Nanobody designs against a nucleotidyltransferase family protein from Alphaproteobacteria

The site on this target sets a mixed chemical problem. Its centre is the greasy face of a helix, which asks for close-fitting nonpolar side chains. Around it stand acidic residues, which favour positive charge, and a strand and loop whose backbone can still form hydrogen bonds. A binder has to cover the grease without stranding charge or polar groups on it. The binder here is a nanobody (VHH). Structures and binding outcomes alike are computed, the latter from how a model rates the interface, and nothing has been measured.

Target, nucleotidyltransferase family protein: MTEAVSGRQQAHEPATLTNGRPRRHVRPSVLLERYRNEIRSIVTRHRGANPRVFGSVLRGTDTEDSDLDLLVDPGPGQRMTLFDLSAMFCEIEDLLQIPIDVQTTGGMPTRICEQIEREAQPV

Starting nanobody: QVQLQESGGGLVQAGGSLRLSCAASGNIRLISFMGWYRQAPGKEREFVAGIDGDRTKYADSVKGRFTISRDNAKNTVYLQMNSLKPEDTAVYYCAALELPRLRQYWGQGTQVTVSS

Predicted starting complex, target first:
């Protein structure tokens, strides 16, 4: 690889999403403020509930290069399939045009996920 | 990390067929769901077909014409597209969902153009 010719995130070129579309250069916390109702709708449409944020947005340390970290529950009496989660990912990434991570309380019995669940704040 | 590479796109006349492939490489042991989305110019990206184990799902607009299948030994998913219509013209993207931390990976897309 050439030393400084390609792959430079720090050269103020926008990062490209893996789907070939330009990433927005906006902090996820700003996008959350702007689009929270749309995020809630997407989550509900795909059999989820109670979207919450964690990670850098929760801590107030997010930058224009940060991902948005979301925690969702299954909707009441619902199970979210991987088809639901894939569609949720697609629709939220297309709405916000930044990378996201999604975690769900229904499928993640790890110690780290339990800690995130206690600390996460509502969308 | 996981990389997805689509192939098989191209130009075809209406009524024709194409077969798309998507090969997954990298740390693929944790990939469970694989599927296809598409995006036509000026439209939102939409689900086409997905496969998770033995379960498959199709968008209503493609049911009966498209078939998704998966070769687990090759970590490759296929989309057989029959009876193609001009409305199927789009960039087709492969998607893969990693467990247990849910992260979705995307290919770079392959163009499908269906002419009258």

Residues are numbered sequentially along each chain, not by an antibody scheme. On the target, L82, F83, L85, S86, F89 and C90 form the helix face, E93, D94 and D101 supply acid, and V102 and Q103 lie on the strand. In the starting design, the binder's F33, L97 and L99 cover the grease, R45 and R101 pair with D94 and D101, and Q104 hydrogen-bonds to S86. Each design below is compared with the current lead, which at first is this starting nanobody.

The first design makes the replacement S32K in CDR1. S32 only grazes the target's L82. The design is far less likely to bind, by the model. K32 has no reliable placement, so there are no new contacts to read, and the old ones do not explain the size of the drop. The starting nanobody stays the lead.

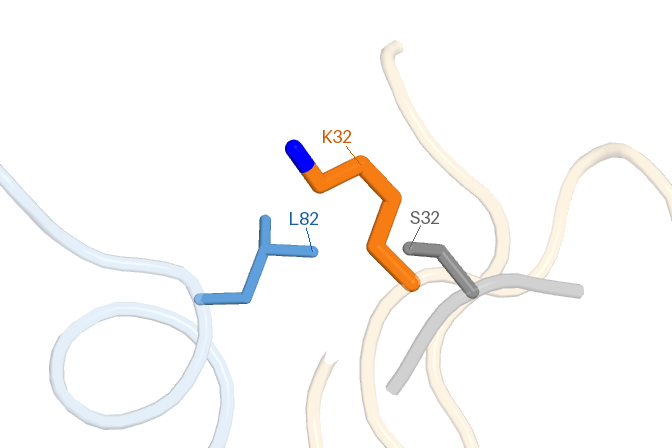
S32K laid onto the earlier design's pose, with the old side chain in gray, the new one in orange and the target's L82 in blue. Each close-up shows one of several predicted models, with close polar atoms joined by dashes; the description keeps to bonds found in a majority of the models.

The next design combines R29S in CDR1 with L99Y in CDR3. R29 has no steady contact with the target, while L99 rests against L82. Together the replacements are predicted to strengthen binding, and both carry forward in the current lead. S29 still touches nothing steadily and Y99 still covers L82. Nearby, the binder's L102 gains F89 but loses its backbone pairing with the target's V102, and R103 loses its salt bridges to D67 and D101. Tyrosine's larger aromatic side chain may suit L82, but the pair cannot be separated here.

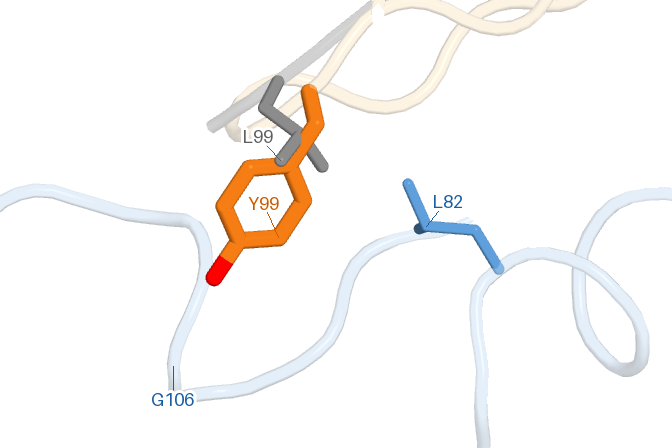
L99Y beside the target's L82 and G106.

R101G strips a CDR3 side chain back to hydrogen. In the starting design R101 pairs with the target's D101; in the current lead its listed contact is a light touch on G107. The replacement is predicted to weaken binding severely, and the lead is unchanged. G101 cannot be placed with confidence. A likely reason is the loss of a positive charge close to an acidic residue.

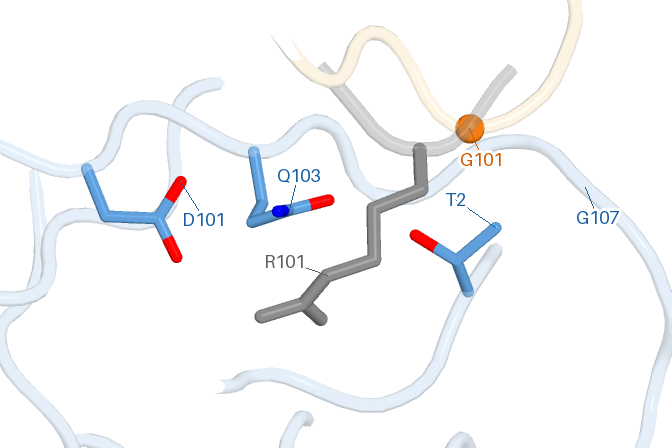
R101G with the target's T2, D101, Q103 and G107.

T56I is a CDR2 replacement at a residue that lightly touches F83. Despite the greasy neighbour, this design is a much poorer predicted binder, and T56 stays. The model gives no dependable position for I56. Isoleucine is more nonpolar than threonine, yet the contacts do not show why that should hurt.

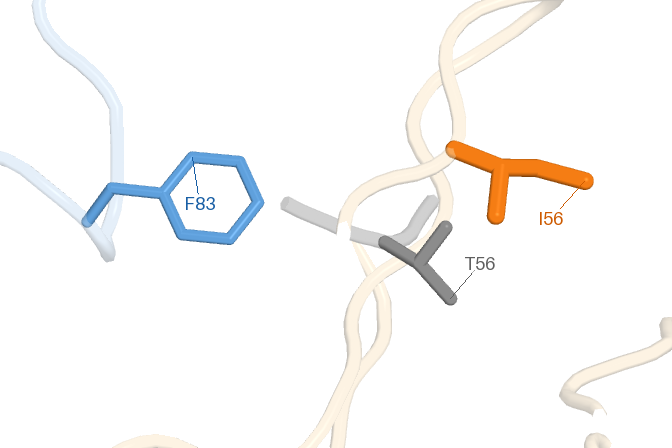
T56I next to the target's F83.

Another design pairs L97Y with Y105F, both in CDR3. L97 sits in the middle of the grease, against L82, L85, S86 and F89; Y105 has no steady contact. By the model, the pair is far less likely to bind, and neither replacement is kept. Both new residues lack a trustworthy placement. Tyrosine may be too large or too polar for the space leucine fills, though the design does not isolate it from Y105F.

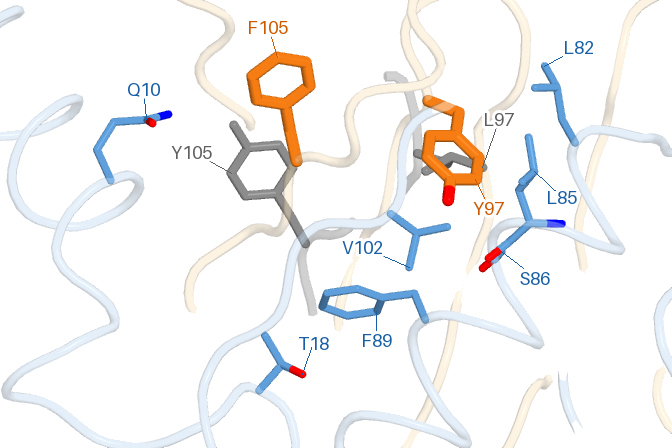
L97Y and Y105F with the target's Q10, T18, L82, L85, S86, F89 and V102.

S32K returns, this time in a lead that carries S29 and Y99. S32 still just brushes L82. The result is again a much poorer predicted binder, and the lead keeps its serine. K32 is once more without a reliable position, so the changes at 29 and 99 are not enough to make lysine acceptable, and the contacts do not say why.

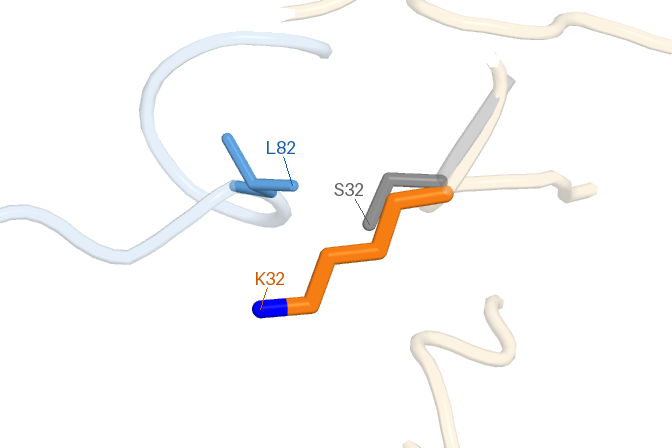
S32K laid onto the earlier design's pose, with the target's L82.

R55D reverses a charge in CDR2. R55 lies against F83, an aromatic residue that offers it no salt bridge. The design is more likely to bind, by the model, and D55 joins the current lead. The new aspartate also lies against F83, so the listed contact is the same before and after. The contacts therefore leave the gain unexplained.

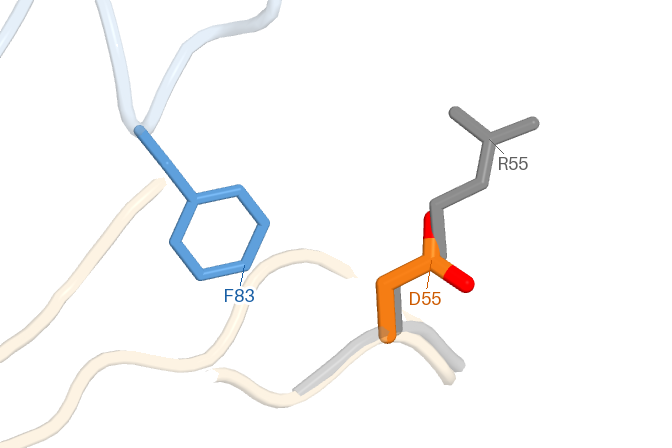
R55D against the target's F83.

The following design joins D55T to Y99L, the second restoring the starting residue. D55 rests on F83 and Y99 on L82. The pair is predicted to weaken binding by a large margin, so D55 and Y99 both stay. T55 and L99 keep the same target neighbours as the residues they replace. The design gives up a negative charge and an aromatic ring, and either loss, or both, could matter.

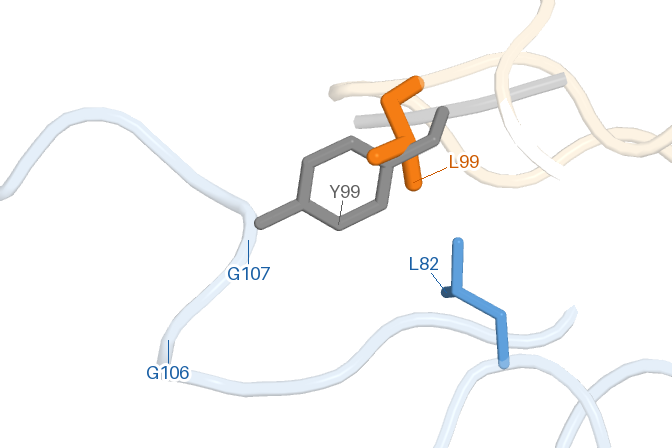
Y99L with the target's L82, G106 and G107.

G50A adds a single methyl group in CDR2, where G50 lightly touches F83. It is a far poorer predicted binder, and glycine remains in the lead. Yet the contacts look richer: A50 now rests firmly on F83, and the binder's Y93 reaches N19, with a hydrogen bond to its backbone. More contact is evidently not enough for a better prediction. The likeliest reading is that even a small increase in size is unwelcome here.

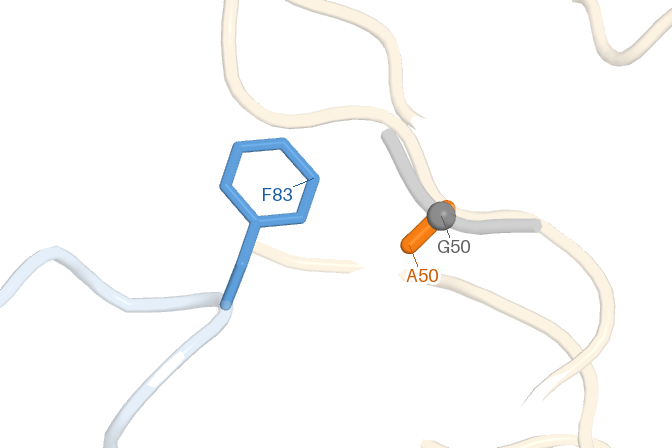
G50A beside the target's F83.

Next come F33Y and G50S together. F33 covers L82, F83 and S86 from CDR1, and G50 grazes F83. Predicted binding falls steeply, and the lead does not change. Neither new residue has a dependable placement. Both replacements add a hydroxyl near a greasy surface, a plausible liability, but their effects cannot be told apart.

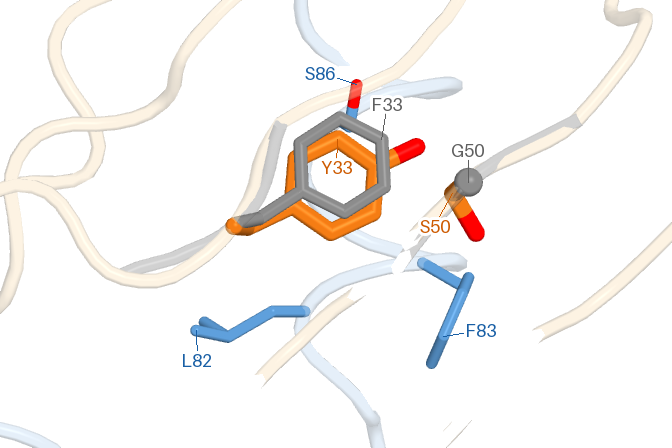
F33Y and G50S laid onto the earlier design's pose, with the target's L82, F83 and S86.

G50S appears again, now with L97E. G50 has its light touch on F83, and L97 its broad contact with L82, L85, S86 and F89. The model rates this design far less likely to bind, so both original residues stay. No contacts can be assigned with confidence. A negative charge placed among leucines and a phenylalanine is a probable problem, although G50S may contribute.

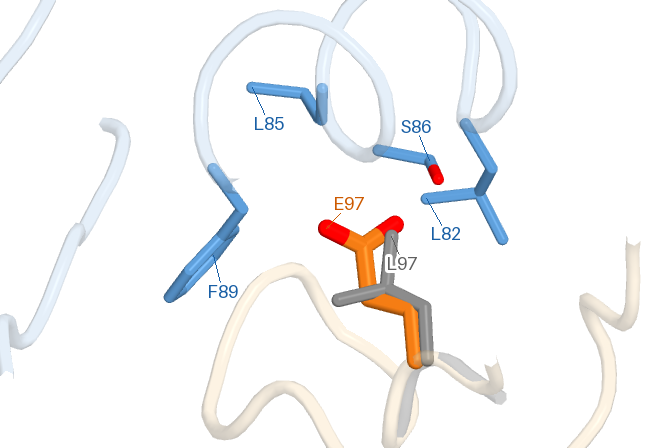
L97E laid onto the earlier design's pose, with the target's L82, L85, S86 and F89.

A subtler pair is T56I with L97I. T56 grazes F83, while L97 spans L82, L85, S86 and F89. The design is a poorer predicted binder, a plain loss rather than a large one, and the lead stands. I56 has no steady contact, and I97 keeps L82 and S86 but loses L85 and F89. Elsewhere, Y99 leaves L82, R101 loses its salt bridge to D101, and L102 trades F89 for T104. Isoleucine is as greasy as leucine, so its different shape may cover this surface less well, but T56I could also be responsible.

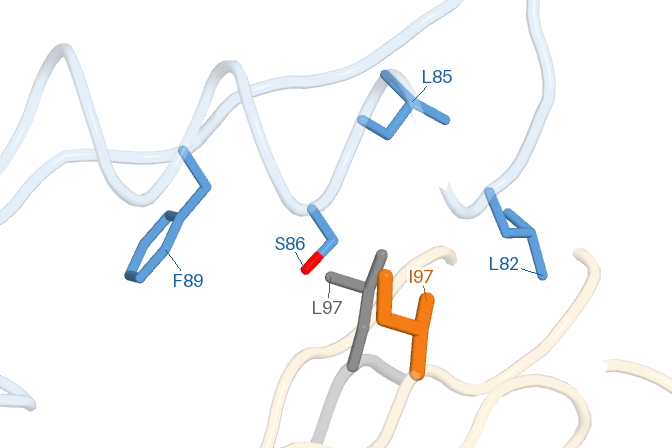
L97I with the target's L82, L85, S86 and F89.

P100S changes a CDR3 residue that skims Q103 and G107. This single replacement is predicted to weaken binding greatly, and P100 is retained. S100 skims the same two residues, the backbone of R101 gains a hydrogen bond to Q103, and L102 gains T104. Serine is smaller and more polar than proline, but nothing in these contacts accounts for so large a drop.

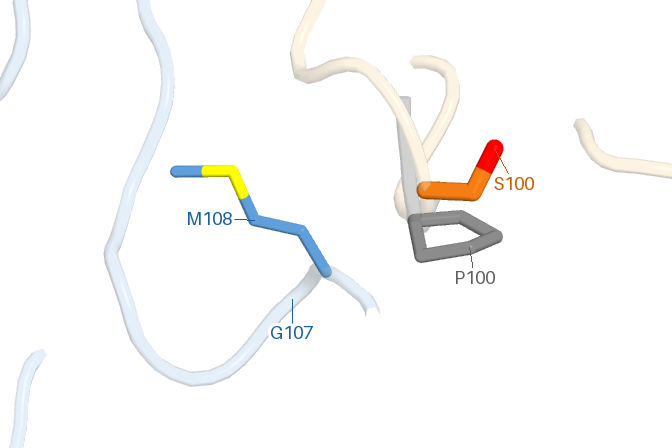
P100S with the target's G107 and M108.

L97Y and L102Y put two tyrosines into CDR3 at once. L97 covers L82, L85, S86 and F89; the binder's L102 covers L85, F89, V102 and Q103. The outcome is a much poorer predicted binder, and both leucines stay. Y97 holds L82, L85 and S86 and hydrogen-bonds to the backbone of the target's V102, while Y102 shifts to Q103 and T104. R45 gains a salt bridge to E93, but R101 loses the one to D101. The larger, more polar side chains probably cover the grease less well, since both lose F89.

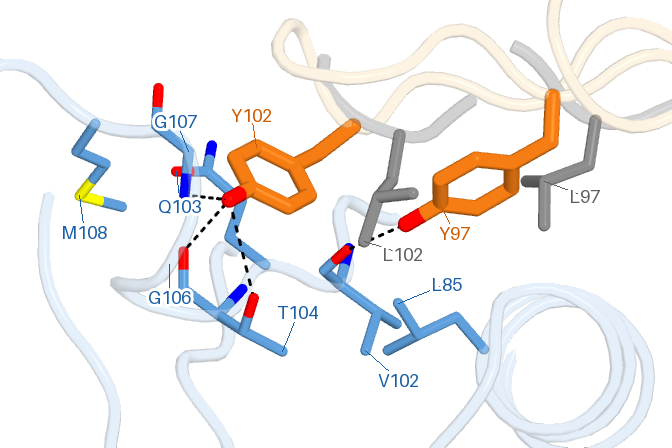
L102Y and L97Y with the target's L85, V102, Q103, T104, G106, G107 and M108.

S32K is tried in the current lead, which now has aspartate at 55. As before, S32 merely skims L82. Here the design is more likely to bind, by the model, and K32 carries forward. Lysine now has a settled position against L82. Since the earlier attempt with S29 and Y99, the lead has changed only at R55D. A fair inference is that removing one positive charge from the binder, and adding a negative one, makes room for another positive charge.

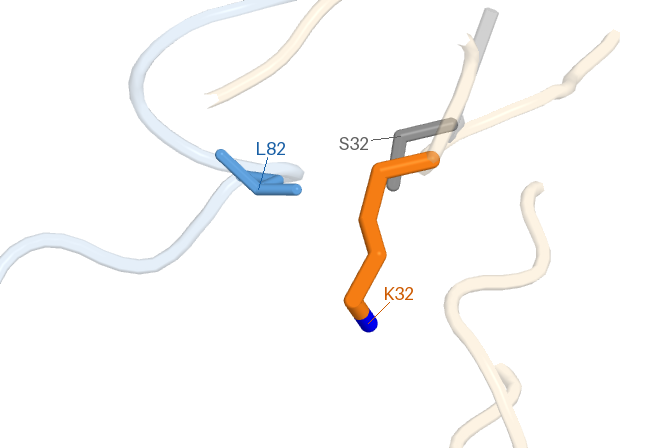
S32K beside the target's L82.

I51T is combined with L97Q. I51 touches F83 lightly, and L97 makes its usual broad contact with L82, L85, S86 and F89. This pair is predicted to weaken binding severely, and it is dropped. T51 still touches F83 lightly, but Q97 only brushes L82, L85 and S86 and has lost F89; L102 also exchanges F89 for T104. Glutamine's polarity is a likely mismatch for this surface, with I51T as a possible partner in the loss.

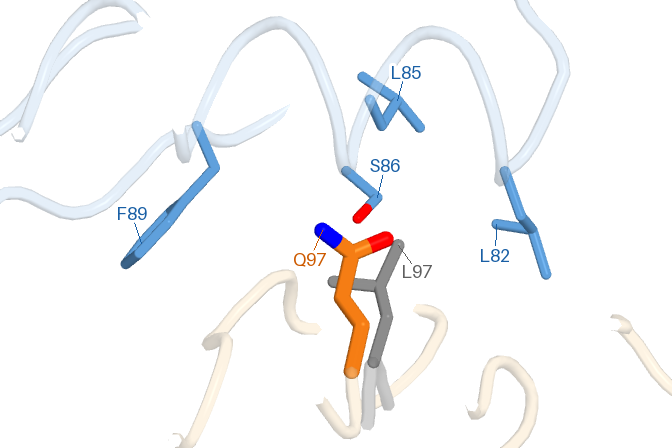
L97Q with the target's L82, L85, S86 and F89.

Q104Y replaces a CDR3 glutamine whose side chain hydrogen-bonds to S86 and to its backbone, while lying against S86 and F89. Alone, it is a poorer predicted binder, so Q104 stays. Y104 keeps F89 and gains the target's V102, including a hydrogen bond to its backbone, but it gives up S86. Y37 loses a hydrogen bond to the S86 backbone, and L97 no longer touches S86. The bulkier tyrosine probably disturbs a polar arrangement that glutamine fits.

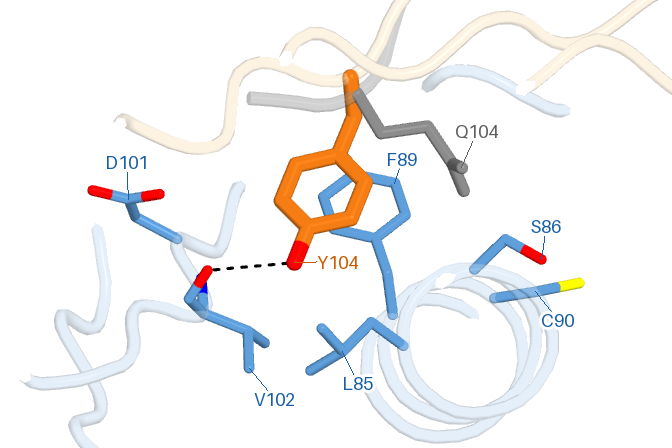
Q104Y with the target's L85, S86, F89, C90, D101 and V102.

The best design is therefore the lead carrying R29S, S32K, R55D and L99Y. It is predicted to bind far better than the starting nanobody, and its modelled interface is confident.

Final nanobody: QVQLQESGGGLVQAGGSLRLSCAASGNISLIKFMGWYRQAPGKEREFVAGIDGDDTKYADSVKGRFTISRDNAKNTVYLQMNSLKPEDTAVYYCAALEYPRLRQYWGQGTQVTVSS

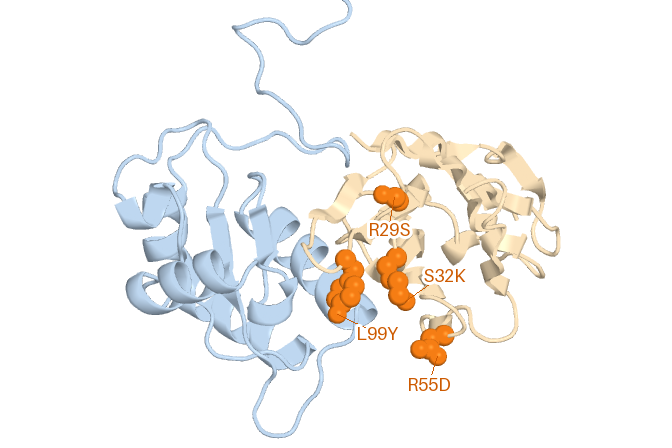
The whole final complex, with the target in pale blue, the binder in pale orange and the side chains that differ from the start as orange spheres.

What this target wants, as far as the predictions go, is a greasy core with polar and charged groups kept to its edges. Leucine is favoured at 97, against L82, L85, S86 and F89: tyrosine, glutamate, isoleucine and glutamine all accompany losses there, though always alongside another replacement. Phenylalanine at 33 and leucine at 102 look similarly suited to the grease, on thinner evidence, since each is changed only once and in a pair. Tyrosine at 99 is favoured over leucine, but its arrival and its reversal both come with a second change.

At the edges, the predictions favour glutamine at 104 for S86 and arginine at 101 near the target's D101. R45, which pairs with E93 and D94, fits the same pattern but is never varied. Glycine at 50, threonine at 56 and proline at 100 are best left alone, because a single replacement at each brings a large predicted loss, even where contacts persist or increase. Aspartate at 55 is preferred to arginine, and lysine at 32 helps only once that aspartate is present. A replacement that fails in one lead can therefore merit another try after a neighbouring charge changes. The things to avoid are polar or charged groups in the leucine-lined centre, extra bulk at 50, and the assumption that more contacts mean better binding.